User: The target is mitochondrial ATP synthase subunit delta from Neurospora crassa: AEAVADKIKLSLSLPHQAIYKSQDVVQVNIPAVSGEMGVLANHVPSIEQLKPGLVEVIEESGSNKQYFLSGGFAVVQPGSKLSINAVEGYALEDFSAEAVRAQIAEAQKIVSGGGSQQDIAEAQVELEVLESLQAVLK

The starting minibinder is: SPEDERDRALIALGRSFISEKVIEGIREFFAITARLLVKIFPDKERGKRLAKLLMANMEDWIEDLKSDVREVIKQLEEMLAQ

The two are predicted to dock like this:
Amino acid sequence: AEAVADKIKLSLSLPHQAIYKSQDVVQVNIPAVSGEMGVLANHVPSIEQLKPGLVEVIEESGSNKQYFLSGGFAVVQPGSKLSINAVEGYALEDFSAEAVRAQIAEAQKIVSGGGSQQDIAEAQVELEVLESLQAVLK
Amino acid sequence: SPEDERDRALIALGRSFISEKVIEGIREFFAITARLLVKIFPDKERGKRLAKLLMANMEDWIEDLKSDVREVIKQLEEMLAQ
Repeated sequence: AEAVADKIKLSLSLPHQAIYKSQDVVQVNIPAVSGEMGVLANHVPSIEQLKPGLVEVIEESGSNKQYFLSGGFAVVQPGSKLSINAVEGYALEDFSAEAVRAQIAEAQKIVSGGGSQQDIAEAQVELEVLESLQAVLK
Repeated sequence: SPEDERDRALIALGRSFISEKVIEGIREFFAITARLLVKIFPDKERGKRLAKLLMANMEDWIEDLKSDVREVIKQLEEMLAQ
């Protein structure tokens, strides 16, 4: 029997660098707004908006790599191709839980009426990112 | 067919994701995230440089996203035409 492709070609890009450039990987787990989603070879086409959260890449070696994304989009194309365009993506060791906790407290003050309506709306976006980041830091 | 209806729905969704309204929301998210980066990075000068780099590449990032979405729409339209 003919082998079905068992790899997906991943491009994972930030605005200023590519983390993966059309590289074969086994599976990518993404925090889609529609729900947590695992993408493997031969996945149906999809266009997903990403929530703040972890992208997990299972490489051919069996290694798992995790990247925290503040947001972005994932596009699954026919032919087992996945493109992720992230607004920001960082390894978790770049952050401290203490700094994140301090910034959560500052954003909460603004949401509680400490600014203009635009300031509050921006703080709510910041809180979503910060609280998702806090949940994955130790 | 159910597969055809899924593909048509995805084409419509893709077009909405690259509309000017959604793209403007993406630009606002970039700006918010760049300011947040400065706040949470321990090295403030590095945070400021990364925020500048983020904003400097924003429009190219948006064009790459549009290109990816347009490509999947094109492929689905070709599959539906068969």

Model: All structures and binding effects here are predicted, not measured.

User: What does F29→N + W61→S + V72→W do to the binder? F29 touches target S70, G71, V87, V125 and V129; W61 meets target P15 and N85–V87; V72 meets target V75 and Q77.

Model: Predicted binding is far weaker. The binder cannot be placed reliably, perhaps because two large aromatic anchors are gone.

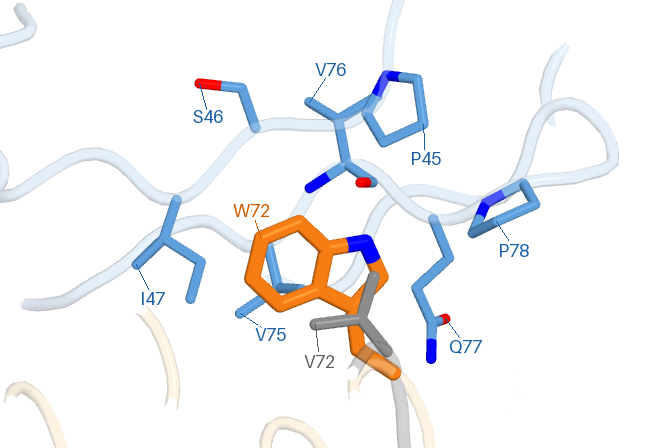
V72→W near target I47, V75 and Q77, with the old side chain gray, the new orange and the target blue. Only one of the repeated predictions is pictured each time, with dashes for its possible hydrogen bonds; the description keeps to bonds found in a majority of the models.

User: And G14→L + F29→W + W61→M + L76→F? Besides those aromatics, this replaces G14, grazing target I47, and L76, against target P45.

Model: It ranks far worse. W29 keeps only target V125, and M61 loses the hydrogen bond to target A86's backbone. These losses probably outweigh added packing by L14 and F76.

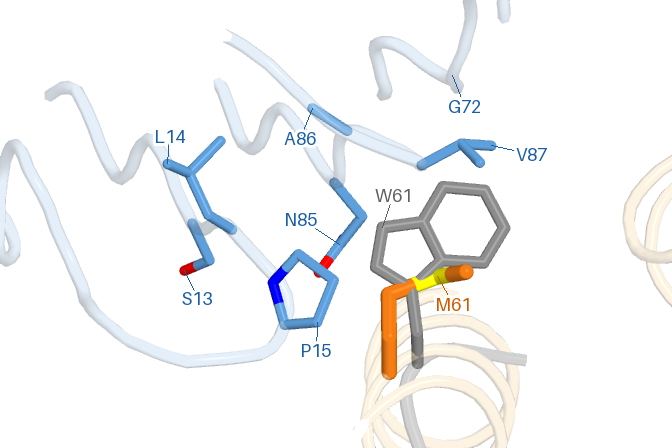
W61→M near target P15, A86 and V87.

User: What about P42→G + N57→G + V72→L? Loop residue P42 brushes target D94, N57 meets target P15, and V72 meets target V75 and Q77.

Model: This ranks better and becomes the best design so far. G42 hydrogen-bonds to target D94, backbone to backbone, and L72 reaches target I47. A more flexible loop and a longer hydrophobic side chain may both help.

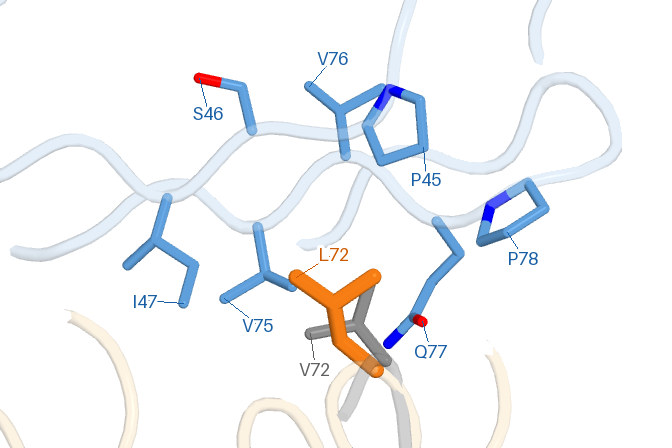
V72→L near target I47, V75 and Q77.

User: D68→N? In helix 3, D68 touches target V75 and hydrogen-bonds to target Q77 and N85.

Model: It is predicted to be slightly beneficial and is carried forward. N68 keeps the N85 bond and meets target S83; a neutral amide may suit this uncharged patch.

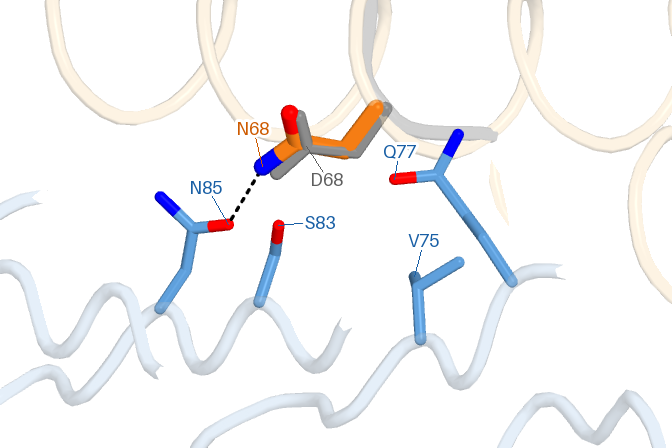
D68→N near target S83 and N85.

User: L10→T + S19→T + T33→M? L10 lies along target P45–I47, S19 has no stable partner, and T33 skims target S70, V87 and E88.

Model: The ranking hardly moves. M33 gains packing, including on target V129, while T10 loses target P45, so the effects may cancel.

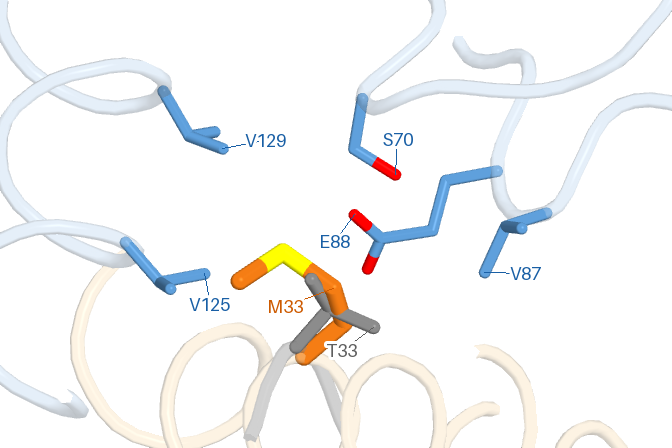
T33→M near target S70, V87 and V129.

User: F30→I alone? In helix 2, F30 rests on target P15 and V87.

Model: It is predicted to be neutral. I30 keeps V87 while binder L54 picks up P15, possibly compensating for the missing ring.

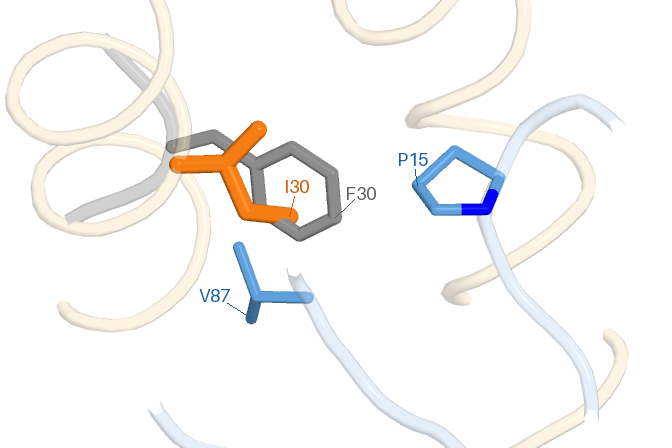
F30→I near target P15 and V87.

User: L10→I + F29→M + N68→L + L72→Y? Their target partners include, respectively, P45–I47, V87 and V125, N85, and I47 and V75.

Model: This mutant underperforms in silico. M29 retains only target S70 and V125, L68 cannot hydrogen-bond to target N85, and Y72 trades target I47 for V76 and P78. Any of these could contribute.

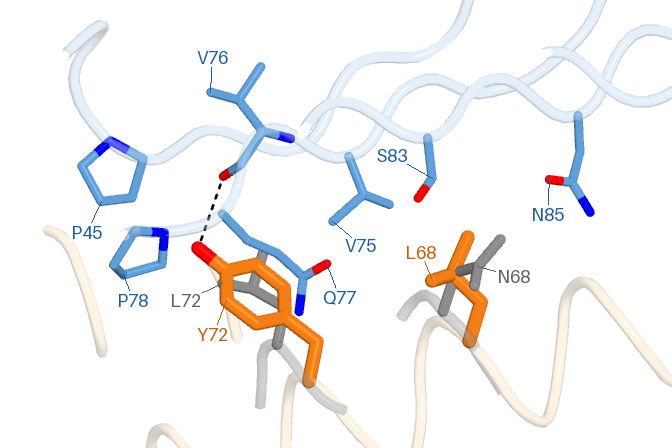
L72→Y + N68→L near target V75, Q77 and N85.

User: D7→K + F29→Y + L54→T + V69→I? D7 has no lasting contact, F29 sits among target S70, V87 and V125, L54 meets target V87 and E88, and V69 grazes target I47 and V75.

Model: Predicted binding is stronger, and all four enter the best design so far. Y29 hydrogen-bonds to target S70's backbone while keeping much of its ring packing, and I69 settles against target I47. Both plausibly help, though neither is tested alone.

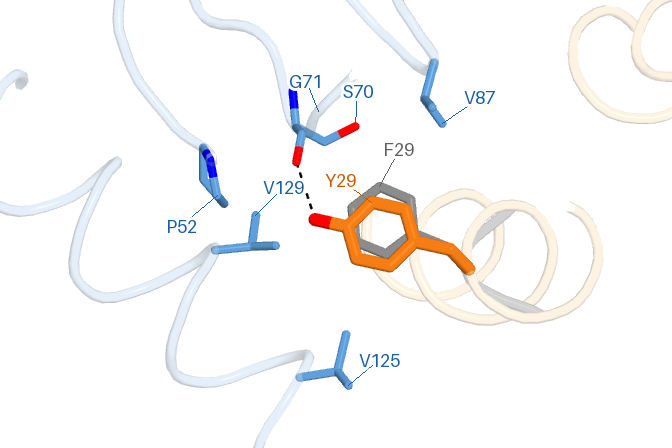
F29→Y near target S70, V87 and V125.

User: F17→L + T33→M + G42→K + K66→T? F17 covers target I47 and F73, T33 touches target S70, G42 bonds to target D94, and K66 has no steady partner.

Model: It ranks about the same. L17 keeps both partners, M33 adds target V87 and V129, and K42 lies along target E93–S96. The extra contacts bring no evident gain.

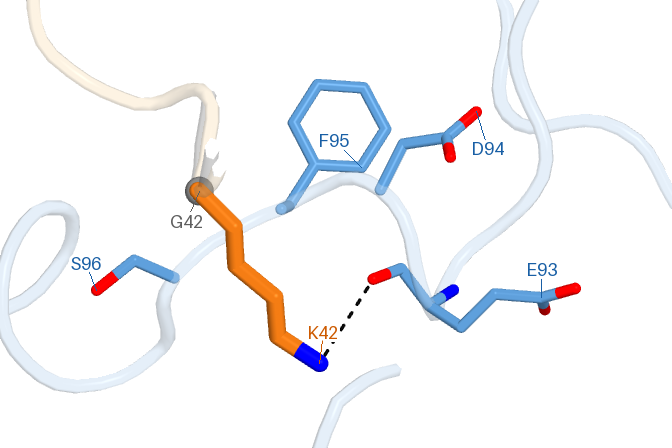
G42→K near target E93–S96.

User: What about G42→A, at that backbone bond to target D94?

Model: Predicted binding is essentially unchanged. A42 preserves the bond and touches target S96, suggesting glycine is not required.

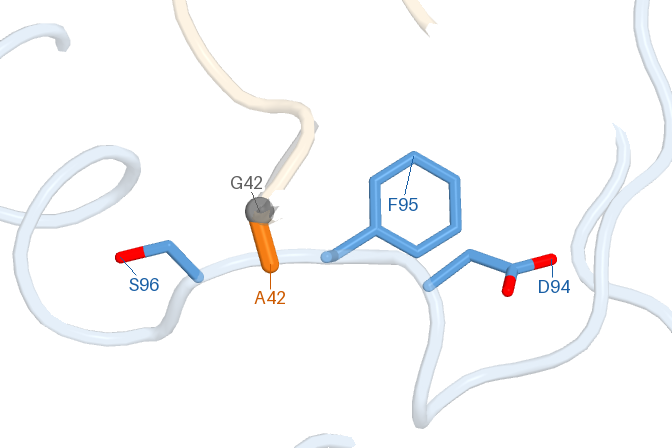
G42→A near target D94–S96.

User: R6→E? In helix 1, R6 touches target V44 and hydrogen-bonds to target P45's backbone.

Model: The charge reversal is neutral in silico. E6 holds neither contact, so they appear dispensable.

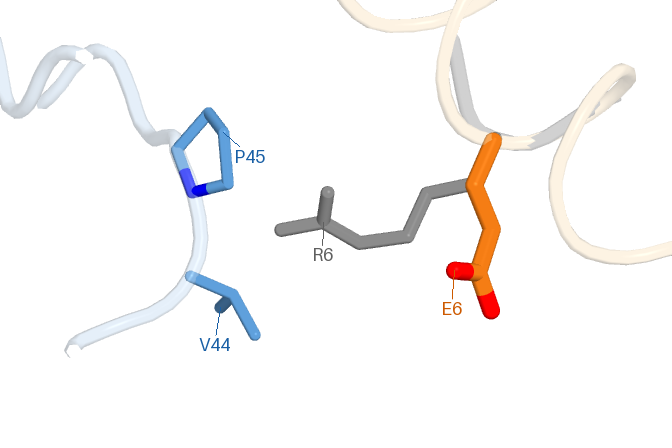
R6→E near target V44 and P45.

User: F17→L + T54→L + L65→Y? F17 meets target I47 and F73, T54 skims target P15, H16, V87 and Y90, and L65 meets target F73 and N85.

Model: This is less likely to bind, by the model. L17 and Y65 keep their partners, L54 meets target E88, and binder I69 loses target I47. The contacts reveal no clear cause.

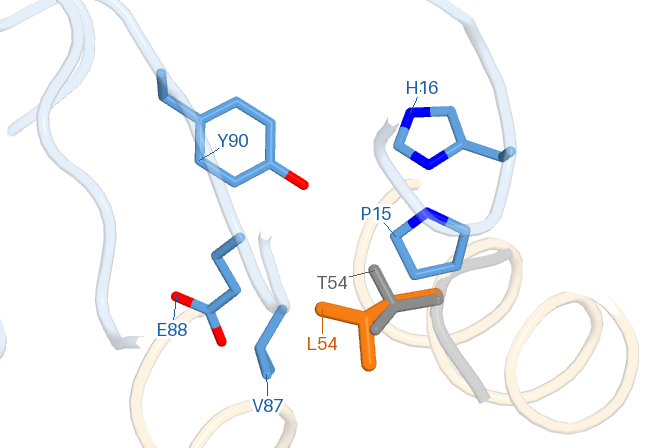
T54→L near target P15, E88 and Y90.

User: A12→E + F17→L + T33→N + T54→Q? A12 lacks a stable contact, T33 touches target S70, and F17 and T54 sit as just described.

Model: The mutant ranks about level. Q54 hydrogen-bonds to target E88 and Y90, perhaps offset by looser contact at N33.

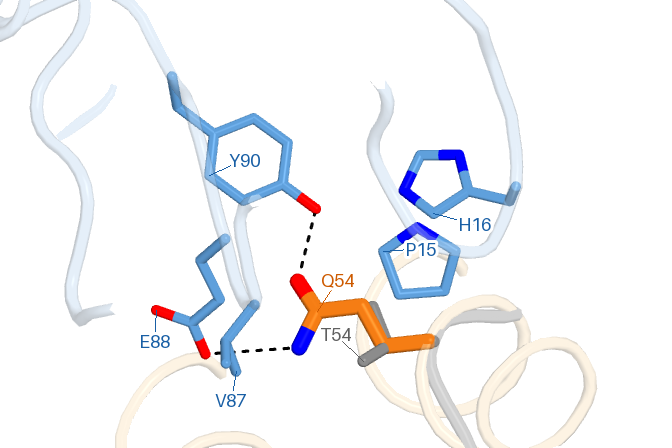
T54→Q near target P15, E88 and Y90.

User: And L65→Y alone, where leucine meets target F73 and N85?

Model: The prediction is neutral. Y65 keeps both partners, so a ring seems to fit, and tyrosine alone does not explain the triple mutant's decline.

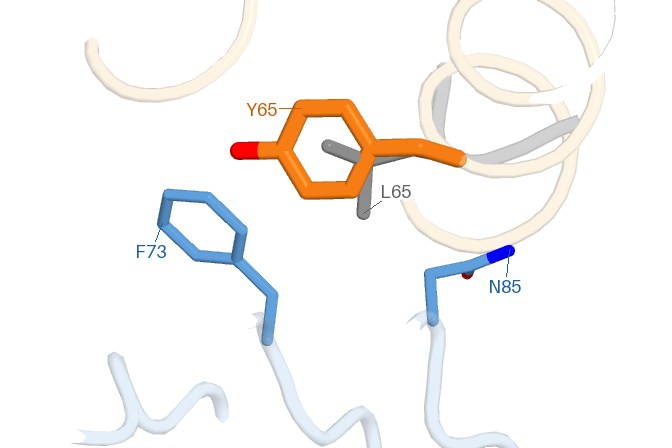
L65→Y near target F73 and N85.

User: F30→I + T33→N + L65→F? Their target partners are P15 and V87, S70, and F73 and N85, respectively.

Model: Predicted binding stays similar. I30 loses P15, N33 adds V87 and F65 holds its contacts, apparently preserving enough packing.

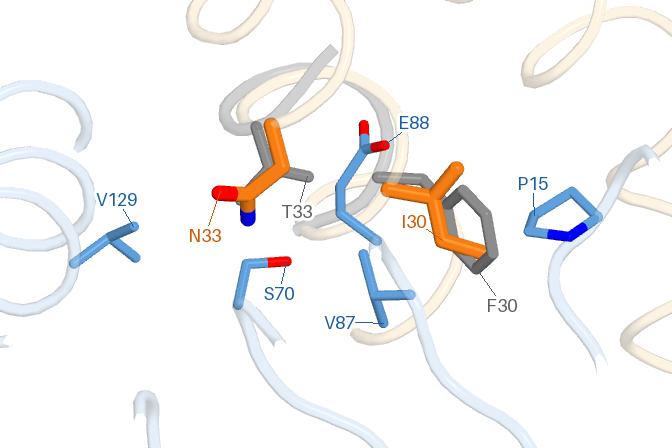
T33→N + F30→I near target P15, S70 and V87.

User: F30→E + F41→W + K44→T + L50→G? F30 meets target P15 and V87, F41 meets target Y90, D94 and F95, K44 brushes target A99, and L50 leans on target Y90.

Model: It is predicted to be strongly deleterious. W41 keeps its partners, but E30 puts negative charge beside target E88, and G50 nearly loses Y90. Repulsion and lost hydrophobic packing are likely causes.

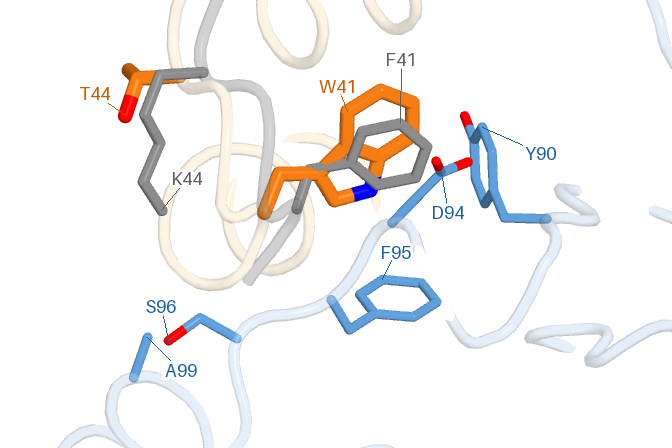
F41→W + K44→T near target Y90, F95 and A99.

User: L10→T + T33→R + I40→Y + L50→V? I40 nestles among target F95, V100, Q103 and L130; the others touch target P45–I47, S70 and Y90, respectively.

Model: This ranks worse. Y40 gains a hydrogen bond to target E126 but leaves F95, T10 keeps only I47, and binder Y29 loses packing on target S70 and V125. Bulky R33 may disturb that patch.

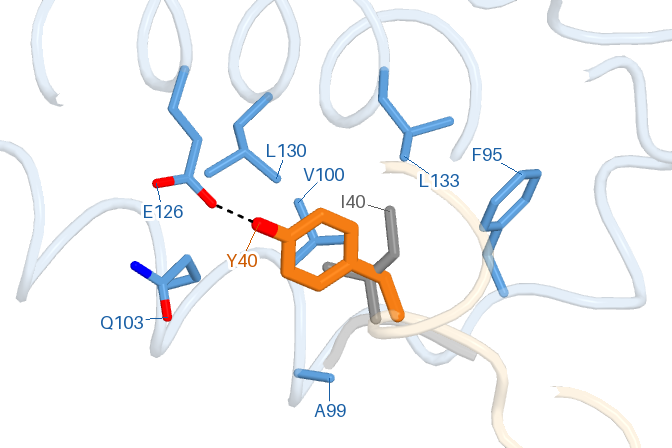
I40→Y near target F95, Q103 and E126.

User: F30→Y + L37→W + F41→V + L65→N? L37 touches target E88 and Y90, F41 covers target Y90, D94 and F95, and F30 and L65 sit as before.

Model: It underperforms badly in silico. W37 gains contacts and Y30 and N65 keep theirs, but V41 merely grazes D94. Losing the F41 ring may matter, as may crowding by tryptophan.

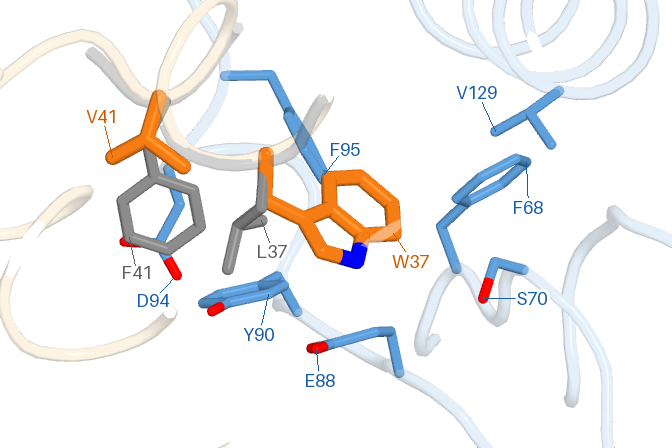
L37→W + F41→V near target Y90, D94 and F95.

User: S16→E + I18→V + F30→I + T33→N? S16 and I18 lack steady partners, F30 touches target P15 and V87, and T33 touches target S70.

Model: The ranking is little changed. E16 and V18 stay unengaged, and I30 and N33 both meet target V87, which again seems sufficient.

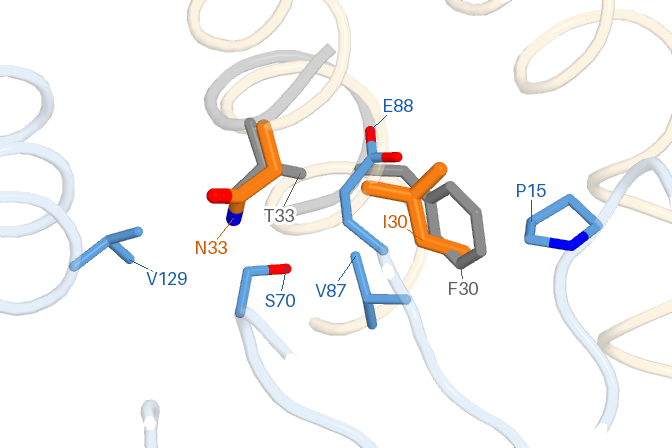
T33→N + F30→I near target P15, S70 and V87.

User: Which design is best overall, and what does this target want?

Model: The best carries D7→K + F29→Y + P42→G + L54→T + N57→G + D68→N + V69→I + V72→L. It ranks far better than the start, with a confidently predicted interface: SPEDERKRALIALGRSFISEKVIEGIREYFAITARLLVKIFGDKERGKRLAKLTMAGMEDWIEDLKSNIRELIKQLEEMLAQ

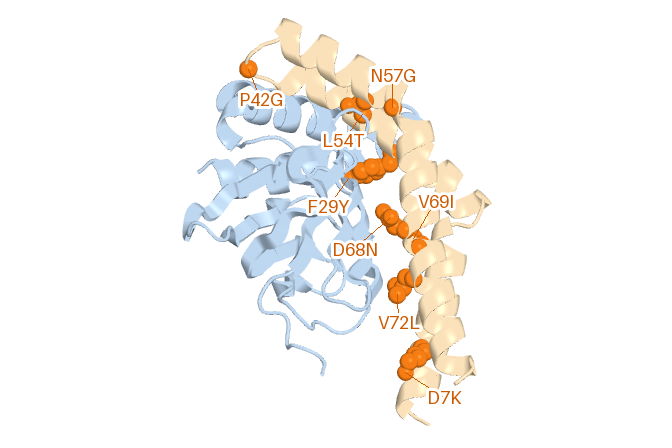
The final complex, with the target pale blue, the binder pale orange and changed side chains as orange spheres.

The predictions favor a broad hydrophobic face with aromatic anchors. Binder Y29 packs against target V87 and V125, and W61 against target P15 and V87, each also hydrogen-bonding to the target backbone. Binder F41 covers target Y90 and F95.

Aliphatic side chains fill out the face: binder L10, I69 and L72 around target I47, L36 and I40 against target L130, and L37 and L50 on target Y90. At binder position 68, a neutral amide facing target N85 is slightly preferred to aspartate. Position 42 bonds to target D94 through its backbone, with glycine or alanine serving alike. Position 30 accepts phenylalanine or isoleucine, and 65 accepts leucine or an aromatic ring.

The predictions disfavor mutants that remove the rings at binder positions 29, 41 or 61, strip the side chain from 50, or put an acid at 30 beside target E88. Each of these warnings is inferred from combined replacements, so the individual costs remain uncertain.